# Editing a minibinder against an Actinoplanes anti-sigma factor antagonist

The target is an anti-sigma factor antagonist from Actinoplanes, possibly one domain of the full protein.

Target sequence: MTDYFAIVPGPVEAAPDGQTTIRVRLAGSLDLGTGGELREALRRVVGEGGADRIVVDLARVNFIDSEAISALIAGYHAAEDAGVTFRLTGPAGIVQRVLTVVGLTDLID

Starting binder, 89 residues: SRREKIREIREKLEELKSKGQLSQEDWEELKELVMEIIFIMAFDDYDPEKAAAFNADFFNPENWAEFMGRVFNPDSLNDHLQLLIDLLQ

Predicted structure:
Amino acid sequence: MTDYFAIVPGPVEAAPDGQTTIRVRLAGSLDLGTGGELREALRRVVGEGGADRIVVDLARVNFIDSEAISALIAGYHAAEDAGVTFRLTGPAGIVQRVLTVVGLTDLID
Amino acid sequence: SRREKIREIREKLEELKSKGQLSQEDWEELKELVMEIIFIMAFDDYDPEKAAAFNADFFNPENWAEFMGRVFNPDSLNDHLQLLIDLLQ
């Protein structure tokens, strides 16, 4: 039990403009094996519907690997195909640098 | 050496930037360069065996190129390539 991670989808919340948002909170180290779990979680959140916007909260994530990045990209594509806005929030340190390098910065609120 | 690898990557990024539009081969090369940059930044040392073993299929060229095309226009792609060049200084 060397690394800990968590994927915590929140409830559907209404914004002042009447749009609905689901915040998916991630925590820990997103490495070996976590990318598949993240991909499935995002697919489920998009597929179940009920929100106009998905915000993936990276504030407690301290590391991200290529598999997790692929999962975020897949989540973005799935959301786009469903007409759902997909955004990232709160990356810092190495996570923000990696997201910058791969070209995901325009998705960061 | 790390410096020599960085210089090589920067030269390839400049070449890609000069093209304006990237072919499928160019997108594959950019994907590989991005992965090399990540290893340099994350591990402080470039390791060719780790870079080669990193599963680049997670950045399927069609998937990443499709994402970039939905998010970037040609001008913002060039800005991103310049950002990568600057990160390697």
């Amino acid at each position: 039990m060397t690394d800990y991670f968590a994927i915590v989808p929140g409830p559907v919340e209404a914004a002042p403009d009447g749009q609905t948002t689901i915040r998916v909170r991630l925590a820990g180290s997103l490495d070996l094996g976590t990318g598949g779990e993240l991909r499935e979680a995002l697919r489920r959140v998009v597929g179940e519907g009920g929100a106009d916007r998905i915000v993936v909260d990276l504030a407690r994530v301290n590391f991200i690997d290529s598999e997790a990045i692929s999962a975020l990209i897949a989540g973005y594509h799935a959301a786009e195909d469903a007409g759902v806005t997909f955004r990232l929030t709160g990356p810092a340190g190495i996570v923000q640098r990696v997201l910058t390098v791969v070209g995901l910065t325009d998705l960061i609120d | 050496s790390r410096r020599e690898k960085i210089r090589e990557i920067r030269e390839k990024l400049e070449e890609l930037k000069s093209k304006g539009q990237l072919s499928q081969e160019d997108w594959e090369e950019l994907k590989e360069l991005v992965m090399e940059i990540i290893f340099i930044m994350a591990f402080d040392d470039y390791d060719p065996e780790k870079a080669a073993a990193f599963n680049a299929d997670f950045f399927n060229p069609e998937n990443w190129a499709e994402f970039m095309g939905r998010v970037f226009n040609p001008d913002s792609l060039n800005d991103h390539l310049q950002l990568l060049i600057d990160l390697l200084q």

The site is largely helical, spanning target Ser66 to Glu80 and Ile94 to Leu107, with neighbouring loops. All structures and effects here come from computation rather than experiment. Edits are always in the binder, and three-letter residue names belong to the target unless marked otherwise. The starting binder is the first lead.

## Step 1

Asparagine 55 goes to tyrosine, phenylalanine 72 to glutamate and histidine 80 to serine. The first two graze Ser66 and Gly103, respectively; the histidine hydrogen-bonds to the Val101 backbone. This mutant should bind less avidly than the current lead. No reliable pose emerges, though serine may be too short to keep that bond.

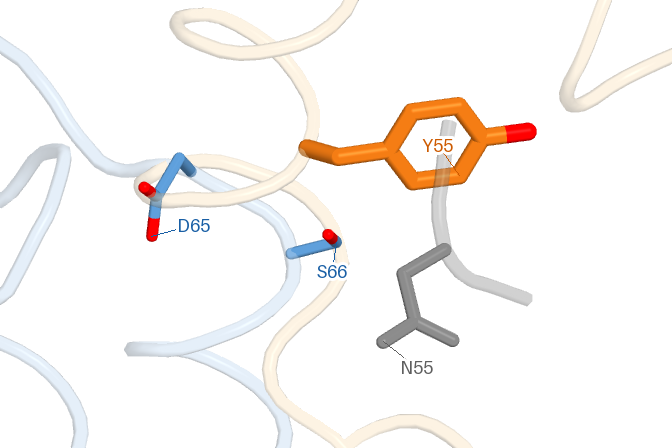
Asparagine 55 to tyrosine, overlaid on the earlier pose near Asp65 and Ser66, with the old side chain gray, the new orange and target residues blue. These views use one predicted model apiece and draw its polar contacts as dashes; a bond that most other predictions lack is treated as absent in the text.

## Step 2

The edits are phenylalanine 54 to aspartate, phenylalanine 58 to tryptophan and arginine 70 to lysine. Position 54 has no stable partner, 58 rests on Ser66, and 70 meets His77 and pairs with Asp81. With these edits, predicted binding is worse. The placement is uncertain, leaving the cause open.

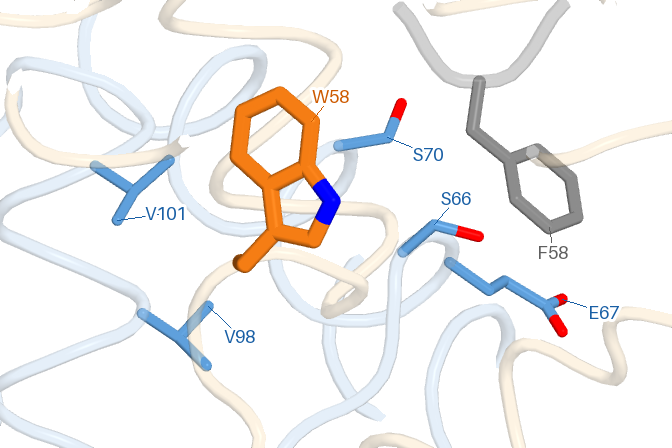
Phenylalanine 58 to tryptophan, overlaid on the earlier pose near Ser66, Glu67 and Ser70.

## Step 3

Phenylalanine 67, nestled against Tyr76, Gly103, Leu104 and Leu107, becomes leucine, and histidine 80, bonded to the Val101 backbone, becomes threonine. Placed in the current lead, these shift predicted binding unfavorably. There is no dependable pose, but both substitutes are smaller and may leave contacts unmade.

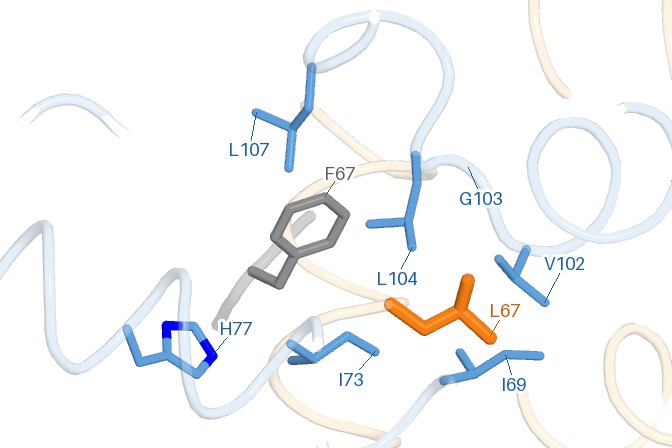
Phenylalanine 67 to leucine, overlaid on the earlier pose near Ile73, Leu104 and Leu107.

## Step 4

This step takes phenylalanine 58 to histidine, arginine 70 to lysine and valine 71 to isoleucine. The old residues contact Ser66, His77 with Asp81, and, faintly, Tyr76. The mutant should bind less avidly. Without a trustworthy pose, I cannot say why.

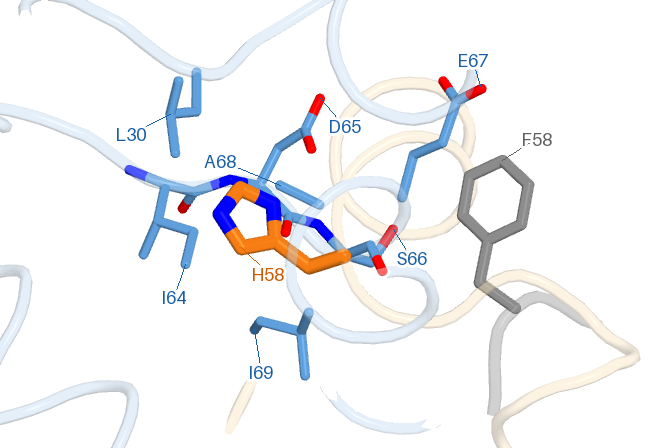
Phenylalanine 58 to histidine, overlaid on the earlier pose near Asp65, Ser66 and Glu67.

## Step 5

Isoleucine 37 and leucine 84, both against Val101, become phenylalanine, while phenylalanine 58, on Ser66, becomes leucine. If these edits are made, the binder is expected to bind worse. The pose is unresolved; two added rings might crowd Val101.

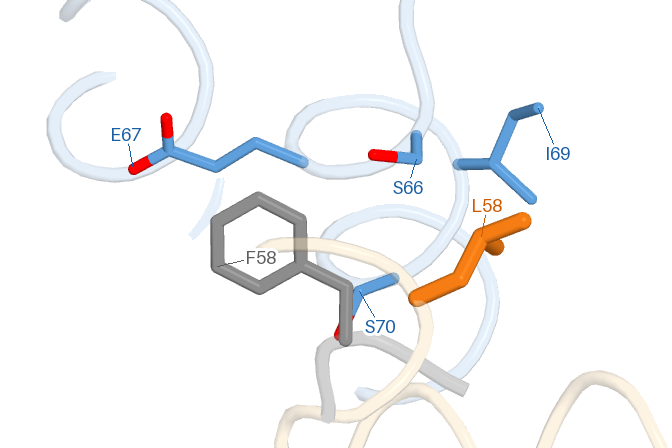
Phenylalanine 58 to leucine, overlaid on the earlier pose near Ser66 and Ile69.

## Step 6

Next come methionine 41 to arginine, phenylalanine 59 to threonine and asparagine 63 to isoleucine. The methionine touches Arg97 and Val101, the phenylalanine touches Val102, and the asparagine hydrogen-bonds to His77. Together they move predicted binding unfavorably. No convincing pose results, though arginine beside Arg97 could be repelled.

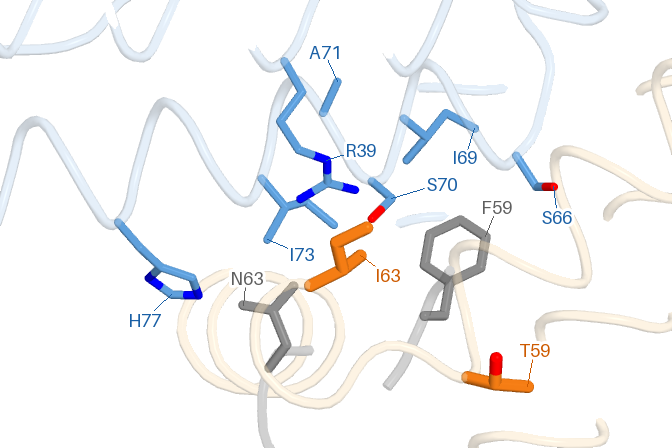
Asparagine 63 to isoleucine and phenylalanine 59 to threonine, overlaid on the earlier pose near Ile73 and His77.

## Step 7

Alanine 53 becomes tyrosine, phenylalanine 54 methionine and phenylalanine 58 threonine. Of these, only 58 has a steady contact, with Ser66. This mutant should bind far more avidly, and it becomes the current lead.

The tyrosine lies across Asp31, Leu32, Phe63 and Asp65, while its backbone hydrogen-bonds to Ser66. The methionine covers Phe63, Asp65 and Ser66, and the threonine bonds to Ser66 and, through its backbone, Ser70. Binder Lys50 also engages Ser29 and Asp31. The trio probably extends the interface onto the target's loops, with a small hydroxyl suiting Ser66, but individual contributions are inseparable.

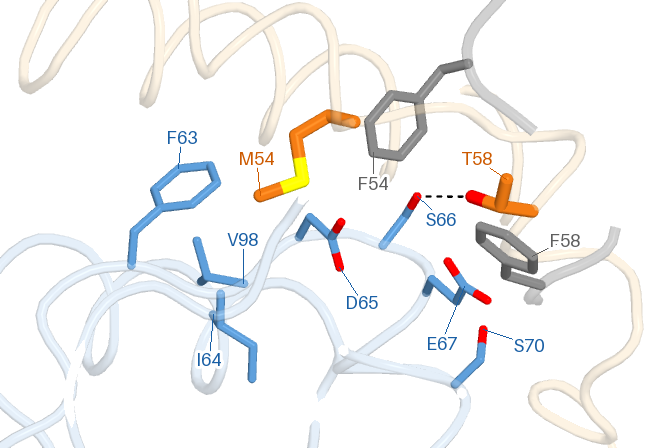
Phenylalanine 58 to threonine and phenylalanine 54 to methionine, with Phe63, Ser66 and Ser70.

## Step 8

The edits are glutamate 8 to alanine, isoleucine 38 to leucine, aspartate 45 to glutamate and valine 71 to histidine. Position 8 has no lasting contact, 38 sits on Val98 and Val101, 45 skims Arg97, and 71 skims Asp106. With these edits, predicted binding is better, and all four carry forward.

The leucine adds Val102, the glutamate forms a salt bridge with Arg97, and the histidine hydrogen-bonds to Tyr76. The alanine remains uninvolved. Longer reach at 45 and a polar ring at 71 plausibly help.

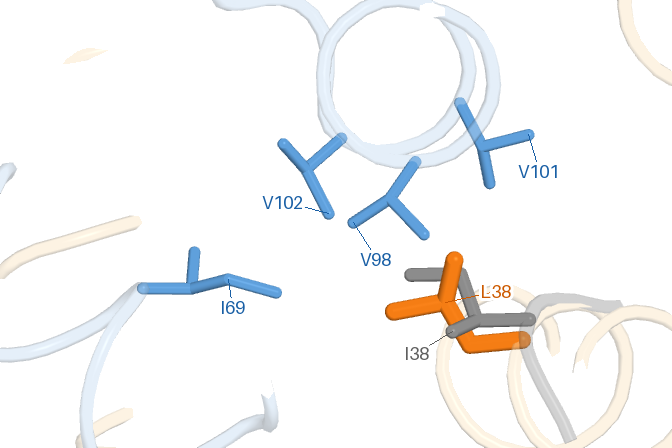
Isoleucine 38 to leucine, with Val98, Val101 and Val102.

## Step 9

Glutamate 66, against His77, becomes proline, and leucine 84, against Val101, becomes glutamate. In the current lead, this pair shifts predicted binding sharply for the worse. The new glutamate pairs with Arg97, but the proline loses His77, and binder His80 loses its bond to Val101. Proline may distort the helix, and a carboxylate is poor cover for valine.

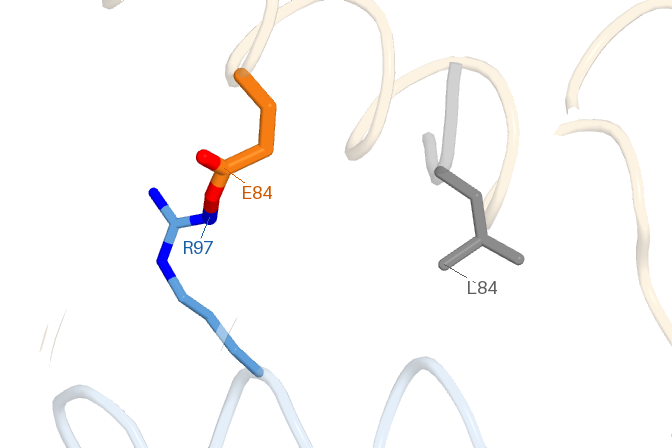
Leucine 84 to glutamate beside Arg97, with the old binder overlaid on the new pose.

## Step 10

Asparagine 60 goes to lysine, asparagine 63 to glutamate and glutamate 66 to methionine. The backbone at 60 bonds to Ser70; the other two contact His77. The mutant should bind far less avidly. The methionine touches Tyr76 and His77, but position 63 trades His77 for Ser70 and Ile73, and the lysine approaches Arg39. Repulsion and the lost His77 hydrogen bond may both contribute.

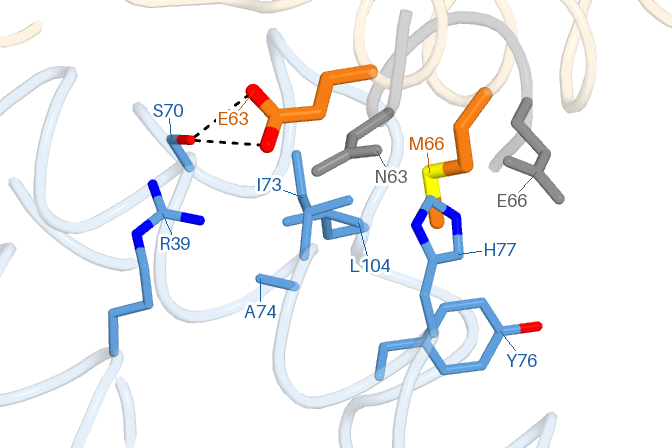
Asparagine 63 to glutamate and glutamate 66 to methionine, with Ser70, Ile73, Tyr76 and His77.

## Step 11

Here we have glutamate 45 to arginine, tyrosine 53 to tryptophan, threonine 58 to arginine and glutamate 66 to serine. Position 45 pairs with Arg97, 53 and 58 bond to Ser66, and 66 touches His77. With these edits, predicted binding is much worse. The Arg97 bridge and those Ser66 bonds vanish, and serine scarcely reaches His77. A new salt bridge from 58 to Glu67 apparently cannot compensate.

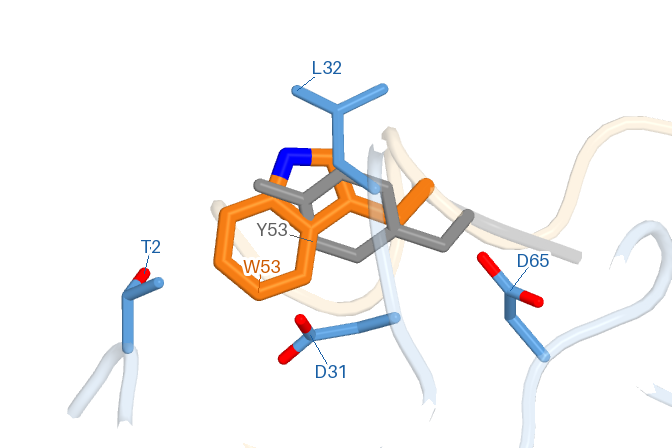
Tyrosine 53 to tryptophan, with Asp31, Leu32 and Asp65.

## Step 12

Arginine 70 becomes lysine and leucine 87 valine. The arginine now only brushes Tyr76, His77, Glu80 and Asp81, and the leucine brushes Arg97 and Val101. These edits shift predicted binding favorably and enter the current lead.

The lysine forms a salt bridge with Glu80, binder His71 gains a hydrogen bond to Asp106, and the valine stays peripheral. The polar contacts are the likelier explanation. Lysine also featured in steps 2 and 4, so context may matter.

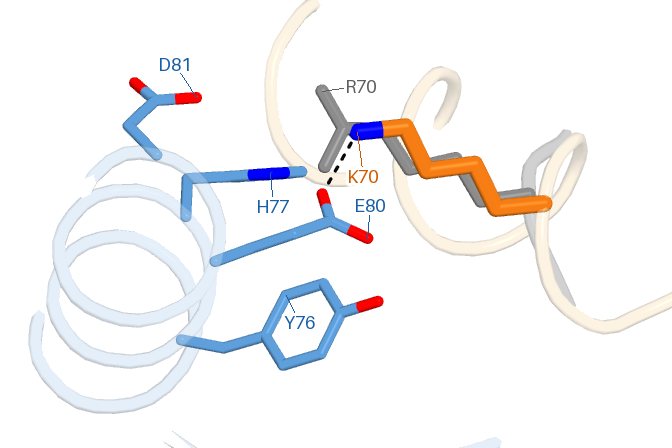
Arginine 70 to lysine, with Tyr76, His77, Glu80 and Asp81.

## Step 13

The edits are aspartate 57 to glutamate, asparagine 63 to alanine and leucine 83 to phenylalanine. Position 57 lacks a steady partner, 63 engages His77, and 83 touches Thr100. The mutant should bind about as the current lead does, and is not retained. The phenylalanine adds Val101, while the alanine keeps the backbone bond to His77, suggesting that asparagine's side chain is dispensable.

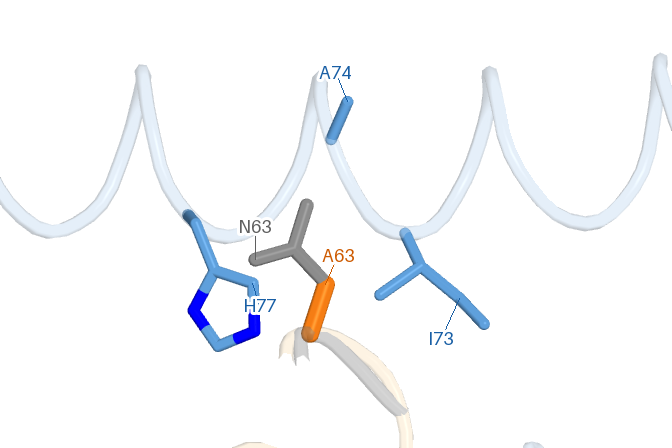
Asparagine 63 to alanine, with Ile73, Ala74 and His77.

## Step 14

Lysine 50 and leucine 84 become arginine, asparagine 60 glutamine and phenylalanine 67 tyrosine. The lysine bridges Asp3 and Asp31, the leucine covers Val101, the asparagine grazes Ser70, and the phenylalanine meets Tyr76, Leu104 and Leu107. With these edits, predicted binding is far worse. No credible pose remains; added polarity at 67 and 84 may clash with their hydrophobic partners.

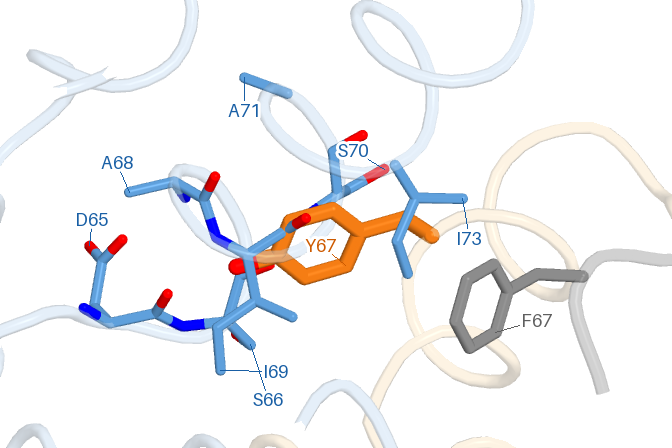
Phenylalanine 67 to tyrosine, overlaid on the earlier pose near Ile69, Ser70 and Ile73.

## Step 15

Phenylalanine 39, without a consistent contact, becomes glutamine, and leucine 83, on Thr100, becomes phenylalanine. These leave predicted binding about where it was, so the current lead stands. The glutamine finds no partner, and the ring again reaches Val101 with no evident benefit.

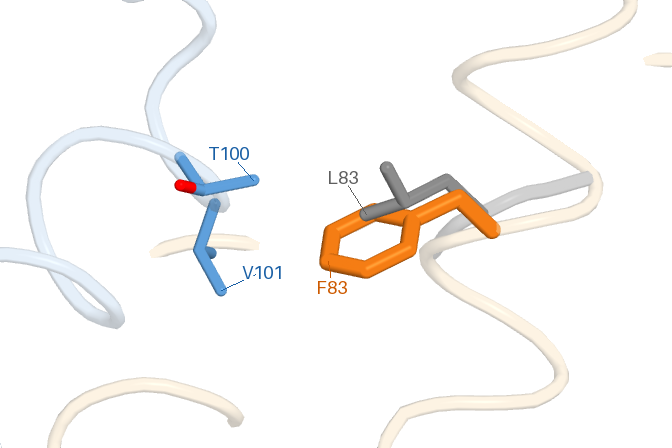
Leucine 83 to phenylalanine, with Thr100 and Val101.

## Step 16

This step takes tyrosine 46 to phenylalanine, asparagine 60 to arginine, glutamate 66 to lysine and phenylalanine 67 to histidine. Position 46 touches Phe63 and Ile94, 60 grazes Ser70, 66 meets His77, and 67 meets Tyr76, Leu104 and Leu107. The mutant should bind far less avidly.

Position 46 keeps its partners and 60 gains a backbone bond to Ser70. However, the lysine leaves His77, the histidine gives up Tyr76 and Leu107, and binder Asn63 and Trp64 lose hydrogen bonds. Their shared helix probably sits less well.

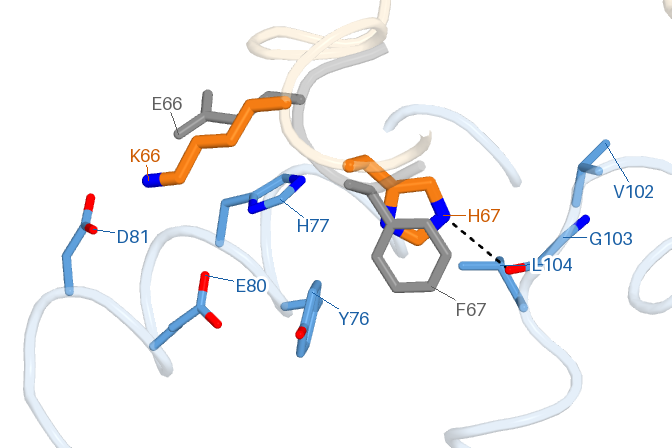
Phenylalanine 67 to histidine and glutamate 66 to lysine, with Tyr76, His77 and Leu104.

## Step 17

Methionine 35 becomes tyrosine, glutamate 66 threonine and leucine 83 isoleucine. They contact Ser66, His77 and Thr100, respectively. With these edits, predicted binding is worse. The first two contacts survive, but isoleucine hardly reaches Thr100, and binder His71 loses its bond to Asp106. Two beta-branched residues may also sit poorly in helices.

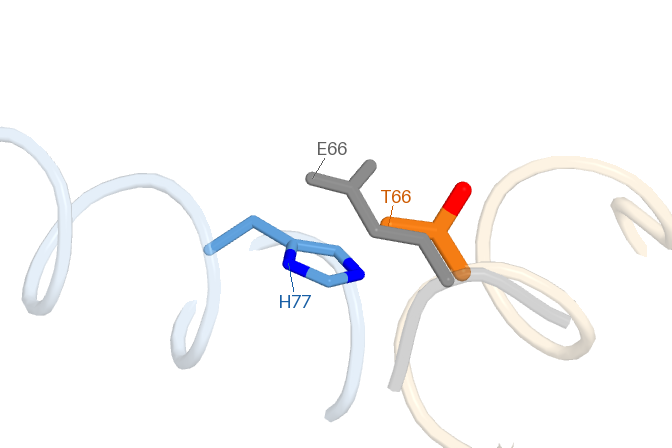
Glutamate 66 to threonine, with His77.

## What this target wants

The best design combines steps 7, 8 and 12, and is predicted to bind far better than the start, in a confidently modelled pose.

Final sequence: SRREKIRAIREKLEELKSKGQLSQEDWEELKELVMEILFIMAFDEYDPEKAAYMNADTFNPENWAEFMGKHFNPDSLNDHLQLLIDVLQ

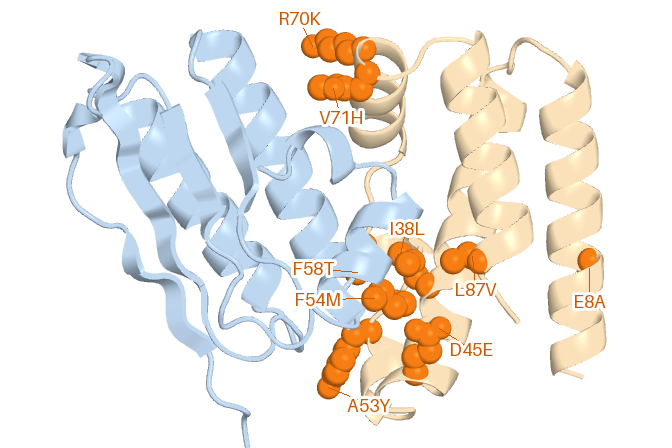
The final complex, with the target pale blue, the binder pale orange and side chains changed from the start as orange spheres.

The predictions favor hydrophobic cover for Val98 and Val101, supplied by binder Leu38, Met41 and Leu84, and binder Phe67 against Tyr76, Leu104 and Leu107. At the loops and Ser66, they favor binder Tyr53, Met54 and Thr58 together, combining broad packing with hydrogen bonds.

Around these patches, they favor matched polar groups: binder Lys50 for Asp3 and Asp31, binder Glu45 for Arg97, binder Lys70 for Glu80, and binder His71 for Tyr76 and Asp106. Binder Trp64 and His80 bond to the backbone of Val102 and Val101, respectively.

They disfavor positive charge beside Arg97 or Arg39, and charged residues at binder position 84. Every variant replacing binder Glu66, Phe67, His80 or Leu84 fares worse, whereas positions 39, 57 and 83 tolerate some change. Since edits always come in groups, these single-position preferences remain inferences.